# Tuning a nanobody against a Chitinophaga DUF7674 family protein

The starting design is a nanobody modelled against a largely helical site on a DUF7674 family protein from Chitinophaga. All structures and outcomes here come from comparing computed complexes, and none is measured.

Target: MIPDERIPELIRQQLPAFTAACGHSVSKVIHAFMEYTSALVKKGQLQEAGRCFRVAGVLYRNGSGLLKNAIENVYIYGISPLVDTHKQSLQGLLPLPLQQVRIQYHQI

Starting nanobody: QVQLQESGGGLVQAGGSLRLSCAASGSIPDLYVLTWYRQAPGKQREWVATMLFSGGTFYASSVEGRFTLSRDNAKNTVYLQMNSLKPEDTAVYYCNLGDEYGEYWGQGTQVTVSS

Backbone model:
Amino acid sequence: MIPDERIPELIRQQLPAFTAACGHSVSKVIHAFMEYTSALVKKGQLQEAGRCFRVAGVLYRNGSGLLKNAIENVYIYGISPLVDTHKQSLQGLLPLPLQQVRIQYHQI
Amino acid sequence: QVQLQESGGGLVQAGGSLRLSCAASGSIPDLYVLTWYRQAPGKQREWVATMLFSGGTFYASSVEGRFTLSRDNAKNTVYLQMNSLKPEDTAVYYCNLGDEYGEYWGQGTQVTVSS
């Protein structure tokens, strides 16, 4: 299980340009990660955005209950409009467990 | 799929050392988290230590300074070096490998520390 205080380190090891201050809540770190991912999509950097989705998947599957909830309610909630707008290029980049969160939460 | 096999457990006197191994085989993912847990009889499974795919390591406060993770990528094996062992370290130790889809568990290895 990923300790909550190490989430920024895990993200930065795959995404060196990501920055979040130590000591922030899990929700604030995940919100910053969602905004980082959204900026990549808006810039057309879809290969890097796909890498963000894989990292979000690892956090979701291997994190605390608090982290799982933040991935569902902050990250997936925040990026879903962009995924819907760019379905052809983005939908296949989400790991299946995260795509299932979108479907269960937003498409019923 | 991924198979995990722990080894290196045994009986040791307090103050002694053991090195556990978690050997992975099969279709090993390129992005993963490897975690050691332990479970003493009648207790819940307890987090011990975690290695990120990048090599970063984290330890539970009860073992920090005594236990060390390392990795041999050629053998697909992560090691847990356990020094200054105490009777309260007695447990079955499990390794776990998690990726963005799910997790895989080993069968466990018994560590017994006598006083």

Residues are numbered sequentially along each chain, not by an antibody scheme. The binder's CDR1 meets the target's Ile2, Gln14, Arg54 and Val58, while CDR2 lies along Arg6 to Gln14. CDR3 reaches Arg54 to Asn62, Pro95 and Pro97, and framework Tyr37 hydrogen-bonds to the backbone of target Met1.

Each mutant carries replacements in the binder and is compared with the parent, the best design so far.

## 1. p.Gly56Ser

In silico, p.Gly56Ser should raise affinity. In CDR2, Gly56 only grazes target Gln13, whereas serine hydrogen-bonds to it. The added hydroxyl suits this polar neighbour and may explain the gain, although other contacts shift and Tyr37 loses its bond to target Met1. This mutant becomes the parent.

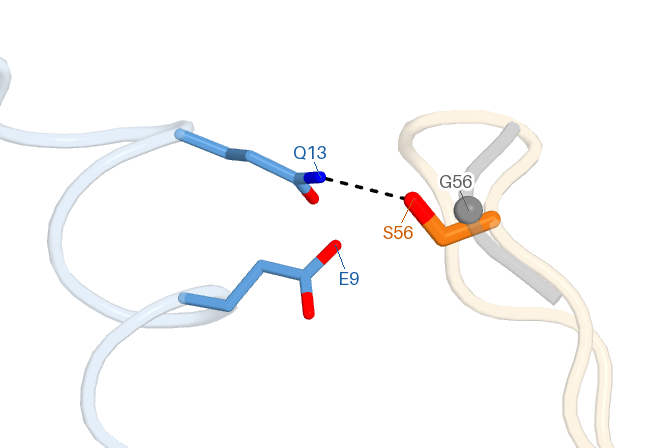
Position 56 in p.Gly56Ser, with the old residue gray, the new one orange, and target Glu9 and Gln13 blue. Dashes in these pictures mark polar contacts in a single prediction; some don't hold up in repeat predictions, and the text doesn't count them.

## 2. p.Gly98Phe

The affinity prediction for p.Gly98Phe points sharply down. Gly98 in CDR3 makes only faint contact with target Asn62, and with phenylalanine no reliable complex emerges. The ring may have no room, or the loop may need glycine's flexibility.

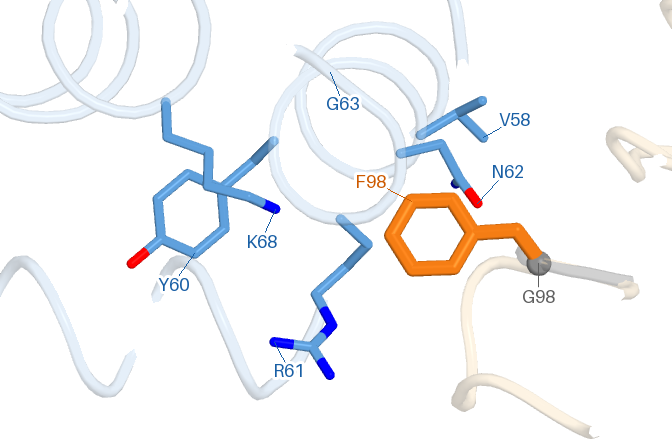
The p.Gly98Phe mutant laid onto the parent's pose, near target Val58, Arg61 and Asn62.

## 3. p.Leu52Phe

The p.Leu52Phe mutant's affinity is estimated to exceed the parent's. In CDR2, Leu52 rests on target Leu10, while phenylalanine also reaches Ile2 and Arg6. The broader ring probably covers this largely nonpolar patch better, and Tyr37 regains its bond to target Met1. Phe52 joins Ser56 in the parent.

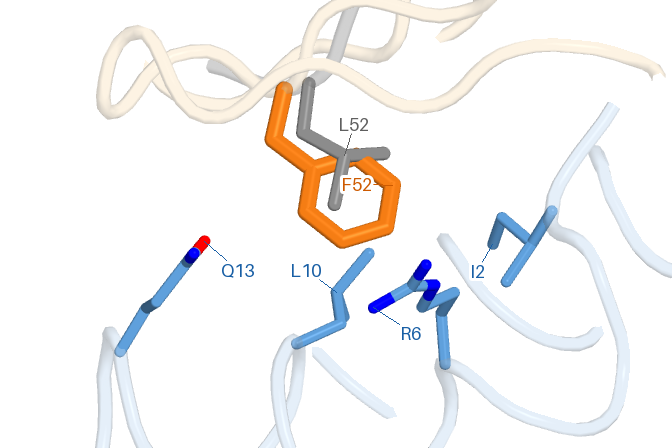
Close-up of p.Leu52Phe with target Ile2, Arg6, Leu10 and Gln13.

## 4. p.Leu31Ile/p.Glu100Ala

With p.Leu31Ile/p.Glu100Ala in place, the binder plausibly binds worse, by the model's estimate. Ile31 in CDR1 trades target Gln14 for Arg51 and Val55. Ala100 in CDR3 gives up glutamate's salt bridge to target Arg54 and its contact with Val58, and hydrogen bonds to Met1 also disappear. The lost charge is a reasonable suspect, but the pair does not isolate it.

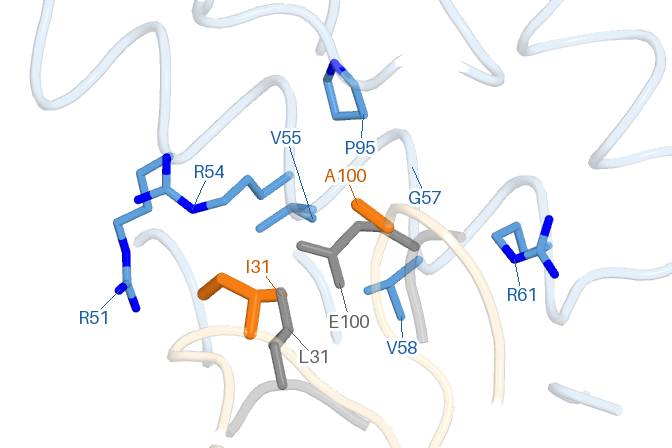
Close-up of p.Leu31Ile/p.Glu100Ala with target Arg51, Arg54, Val55 and Val58.

## 5. p.Gly98Phe

With p.Gly98Phe, now on the Phe52 parent, the binder is predicted to bind far less tightly. Glycine's light touch on target Asn62 again gives way to an unresolved pose, so better CDR2 packing does not seem to compensate.

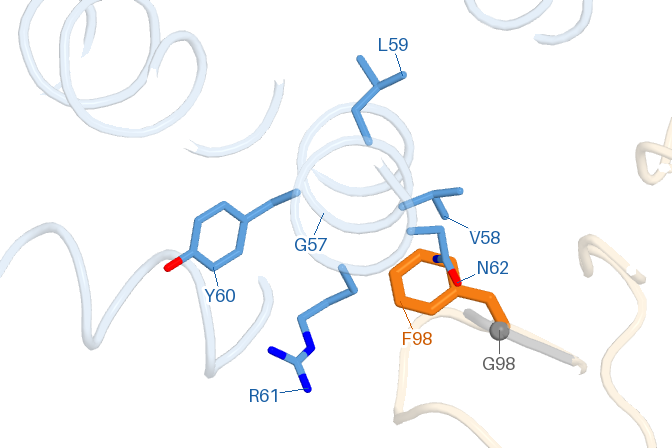
The p.Gly98Phe mutant superimposed on the parent's pose, beside target Gly57 to Asn62.

## 6. p.Thr50Arg

Carrying p.Thr50Arg, the binder is expected to bind much less readily. Thr50 in CDR2 hydrogen-bonds to the backbone of target Met1, but arginine yields no dependable pose. A long, positive side chain may fit poorly where a small hydroxyl meets the target's N-terminus.

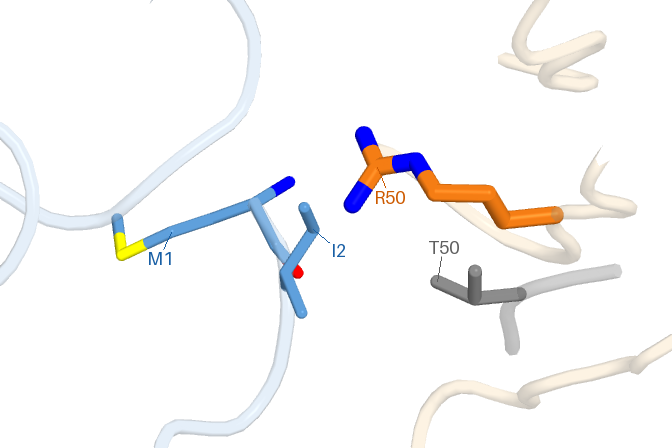
Close-up of p.Thr50Arg with target Met1 and Ile2.

## 7. p.Leu31Ile/p.Phe53Ser

In silico, p.Leu31Ile/p.Phe53Ser should increase affinity. Ile31 keeps leucine's contacts with target Gln14, Arg54 and Val58 and adds Arg51, with which binder Asp30 now forms a salt bridge. In CDR2, Ser53 merely brushes Gln14, where phenylalanine packs.

Closer engagement of the arginines may outweigh the lost ring, though neither replacement can be credited alone. Both enter the parent, which suggests that Glu100's removal was the trouble in mutant 4.

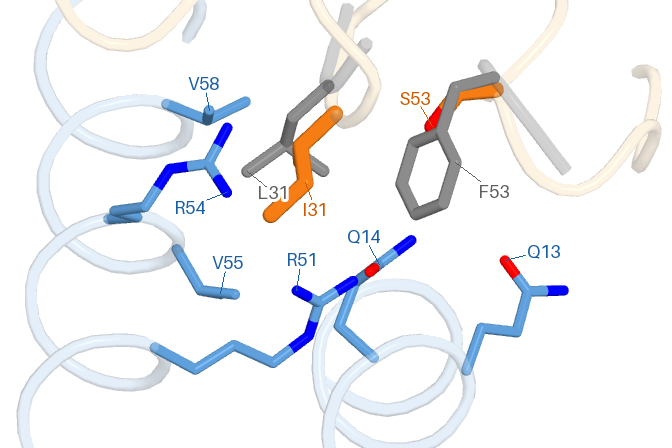
Close-up of p.Leu31Ile/p.Phe53Ser with target Gln14, Arg51, Arg54 and Val58.

## 8. p.Asp99Ser/p.Tyr101Glu

For p.Asp99Ser/p.Tyr101Glu, computed affinity goes down. The parent's CDR3 backbone hydrogen-bonds to target Asn62 at position 99 and to Arg61 at position 101. Both bonds vanish: Ser99 only skims the helix, while Glu101 retains contact with target Pro95. Side chains can evidently influence backbone contacts, perhaps by setting the loop's shape.

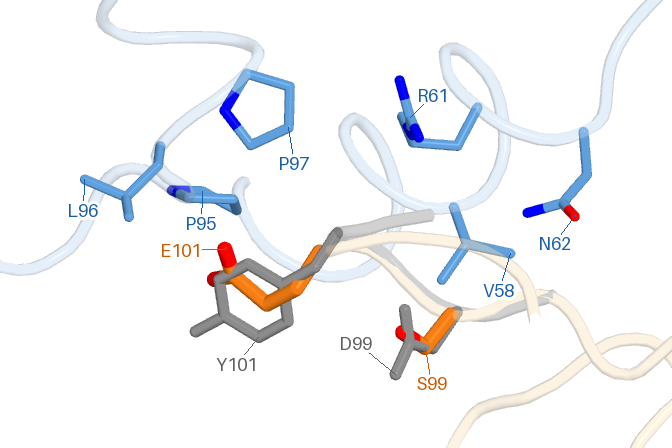
Close-up of p.Asp99Ser/p.Tyr101Glu with target Arg61, Asn62 and Pro95.

## 9. p.Phe52Leu/p.Gly98Gln

The estimated affinity of p.Phe52Leu/p.Gly98Gln is far below the parent's, and no convincing pose forms. The pair removes the ring covering target Ile2, Arg6 and Leu10 and adds a side chain beside Asn62. Earlier designs dock with Leu52, so suspicion falls mainly on Gln98.

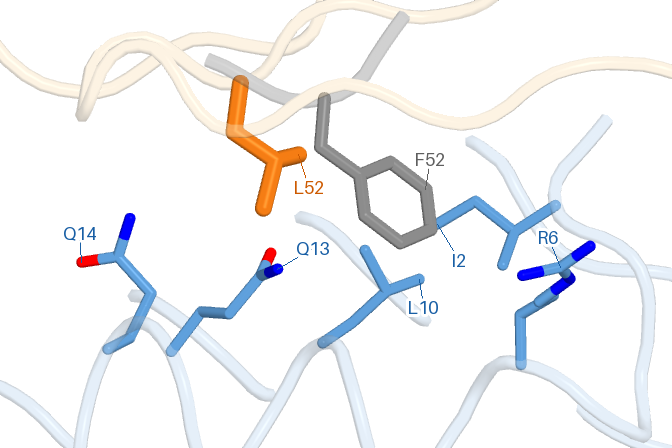
The p.Phe52Leu replacement with target Ile2, Arg6 and Leu10.

## 10. p.Gly98Tyr

With p.Gly98Tyr in place, the binder is predicted to bind far worse. Like phenylalanine, tyrosine leaves the model unable to place the binder reliably. A hydroxyl does not appear to make a ring acceptable beside target Asn62.

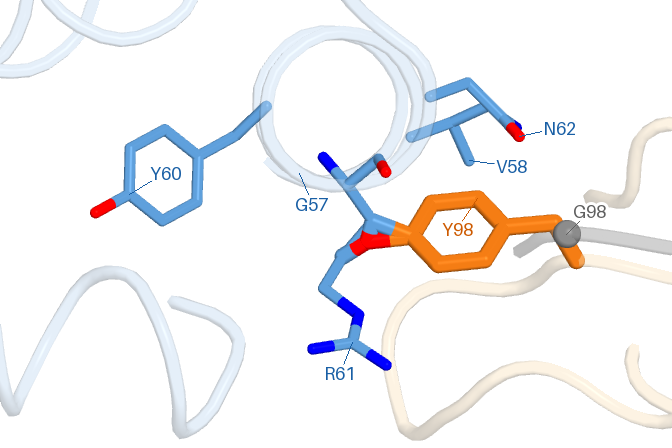
Close-up of p.Gly98Tyr with target Val58, Arg61 and Asn62.

## 11. p.Gly98Asn

With p.Gly98Asn, the modelled binder appears to bind much less tightly. Asparagine does dock, hydrogen-bonding to target Arg61 and packing against Asn62. However, binder Val33 leaves target Ile2, and Thr35 and Tyr37 lose their bonds to Met1. Even a modest polar side chain seems to shift the binder, so new local contacts can come at a net cost.

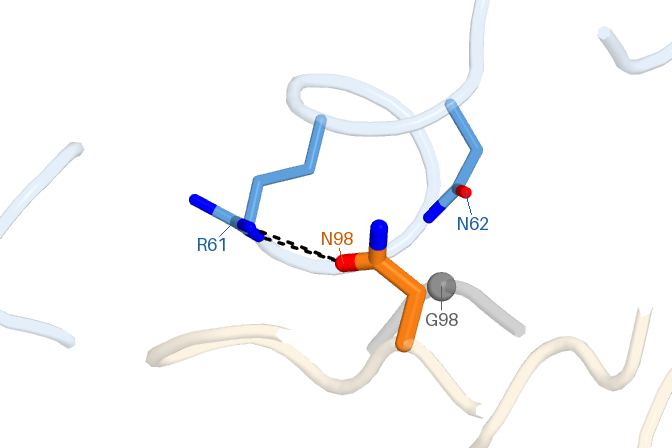
Close-up of p.Gly98Asn with target Arg61 and Asn62.

## 12. p.Val33Trp/p.Tyr101Arg

Bearing p.Val33Trp/p.Tyr101Arg, the binder is expected to bind far less readily, with no trustworthy pose. Tryptophan may crowd the spot where CDR1's Val33 meets target Ile2. Arginine replaces the tyrosine lying on target Pro95 and brings positive charge near Arg61. Either could be responsible.

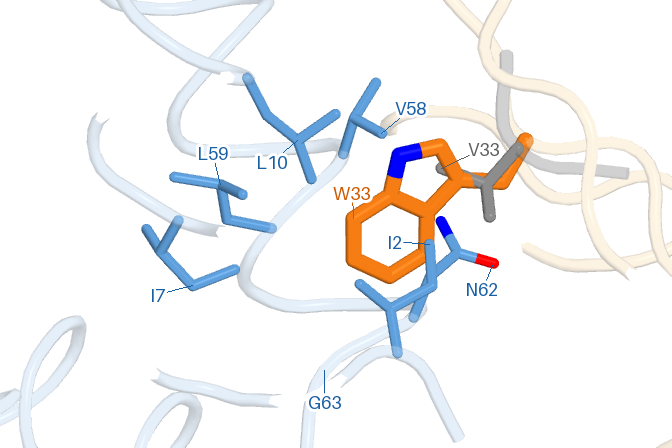
The p.Val33Trp replacement with target Ile2, Leu10, Val58 and Asn62.

## 13. p.Val33Thr

In silico, p.Val33Thr should greatly lower affinity. Threonine, close to valine in shape, still contacts target Ile2 and adds a hydrogen bond to Asn62. Yet binder Thr35, Tyr37 and Trp47 all lose contacts with target Met1. The hydroxyl may favour a shifted pose, suggesting that this position needs to be nonpolar as well as compact.

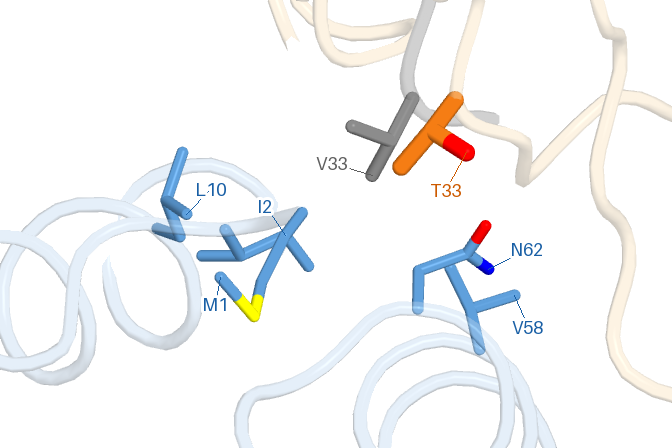
Close-up of p.Val33Thr with target Met1, Ile2 and Asn62.

## 14. p.Glu100Tyr/p.Tyr101Trp

The affinity forecast for p.Glu100Tyr/p.Tyr101Trp drops steeply. Tyr100 keeps glutamate's packing partners but cannot form its salt bridge to target Arg54. Trp101 moves from target Pro95 to Leu96 and loses the backbone bond to Arg61, while contacts with Met1 also go. Extra aromatic bulk seems a poor exchange for these polar links, though the two effects cannot be separated.

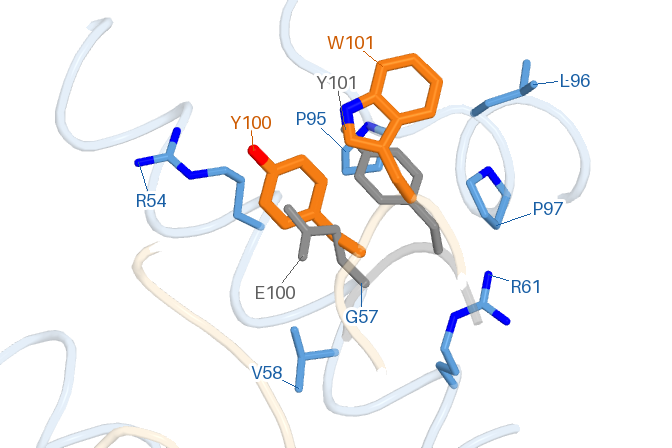
Close-up of p.Glu100Tyr/p.Tyr101Trp with target Arg54, Arg61, Pro95 and Leu96.

## 15. p.Phe52Leu

The p.Phe52Leu mutant's affinity is estimated to be lower than the parent's. Leucine holds target Leu10 but no longer reaches Ile2 or Arg6, and binder Ile31 slips from target Arg51. This mirrors mutant 3 and supports the ring's value. The milder loss also points to Gln98 as the main problem in mutant 9.

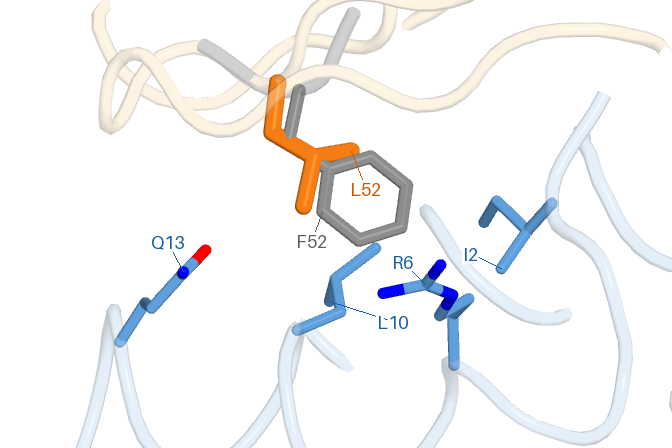
Close-up of p.Phe52Leu with target Ile2, Arg6, Leu10 and Gln13.

## 16. p.Phe58Ile

With p.Phe58Ile in place, predicted binding is much worse. In CDR2, both side chains pack against target Arg6 and Glu9, so the local contacts do not explain the drop. Elsewhere, Val33 loses target Ile2, and Thr35 and Trp47 lose Met1. The flat ring may help orient the binder.

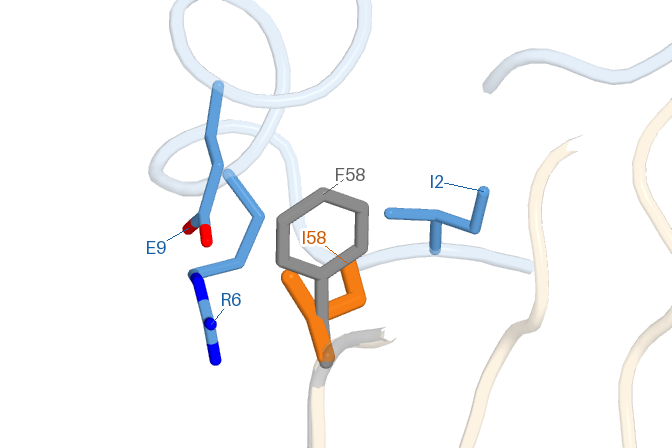
The parent laid onto the p.Phe58Ile pose, with target Ile2, Arg6 and Glu9.

## The resulting design

The best design is mutant 7, carrying p.Leu31Ile/p.Leu52Phe/p.Phe53Ser/p.Gly56Ser. It has a confidently modelled interface and is predicted to bind far better than the start.

Final nanobody: QVQLQESGGGLVQAGGSLRLSCAASGSIPDIYVLTWYRQAPGKQREWVATMFSSGSTFYASSVEGRFTLSRDNAKNTVYLQMNSLKPEDTAVYYCNLGDEYGEYWGQGTQVTVSS

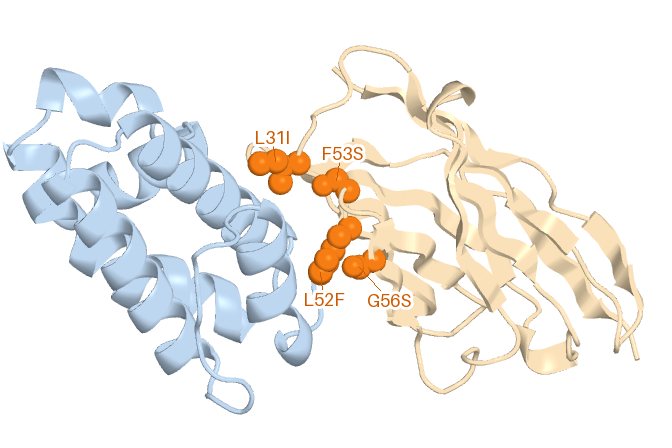
The final complex, with the target pale blue, the binder pale orange and the changed side chains as orange spheres.

## What this target wants

The predictions favour a close fit around the target's N-terminus. Binder Thr35, Tyr37 and Thr50 hydrogen-bond to the Met1 backbone, Trp47 packs alongside, and a small nonpolar Val33 meets Ile2. Along the first helix, they favour aromatic rings at binder positions 52 and 58, and serines at 54 and 56 to bond with target Gln13.

Target Arg51 and Arg54 suit the binder's acidic Asp30, with Glu100 also pairing with Arg54 and aliphatic Ile31 packed nearby. Position 53 can be small, at least alongside Ile31. Binder Asp99 and Tyr101 are best kept, with their backbone bonds to target Asn62 and Arg61.

The predictions disfavour every tested substitute for Gly98, arginine at 50, a hydroxyl at 33, and paired changes that remove Glu100's charge. Above all, they caution against gaining a local contact while loosening the hold on both Met1 and Ile2.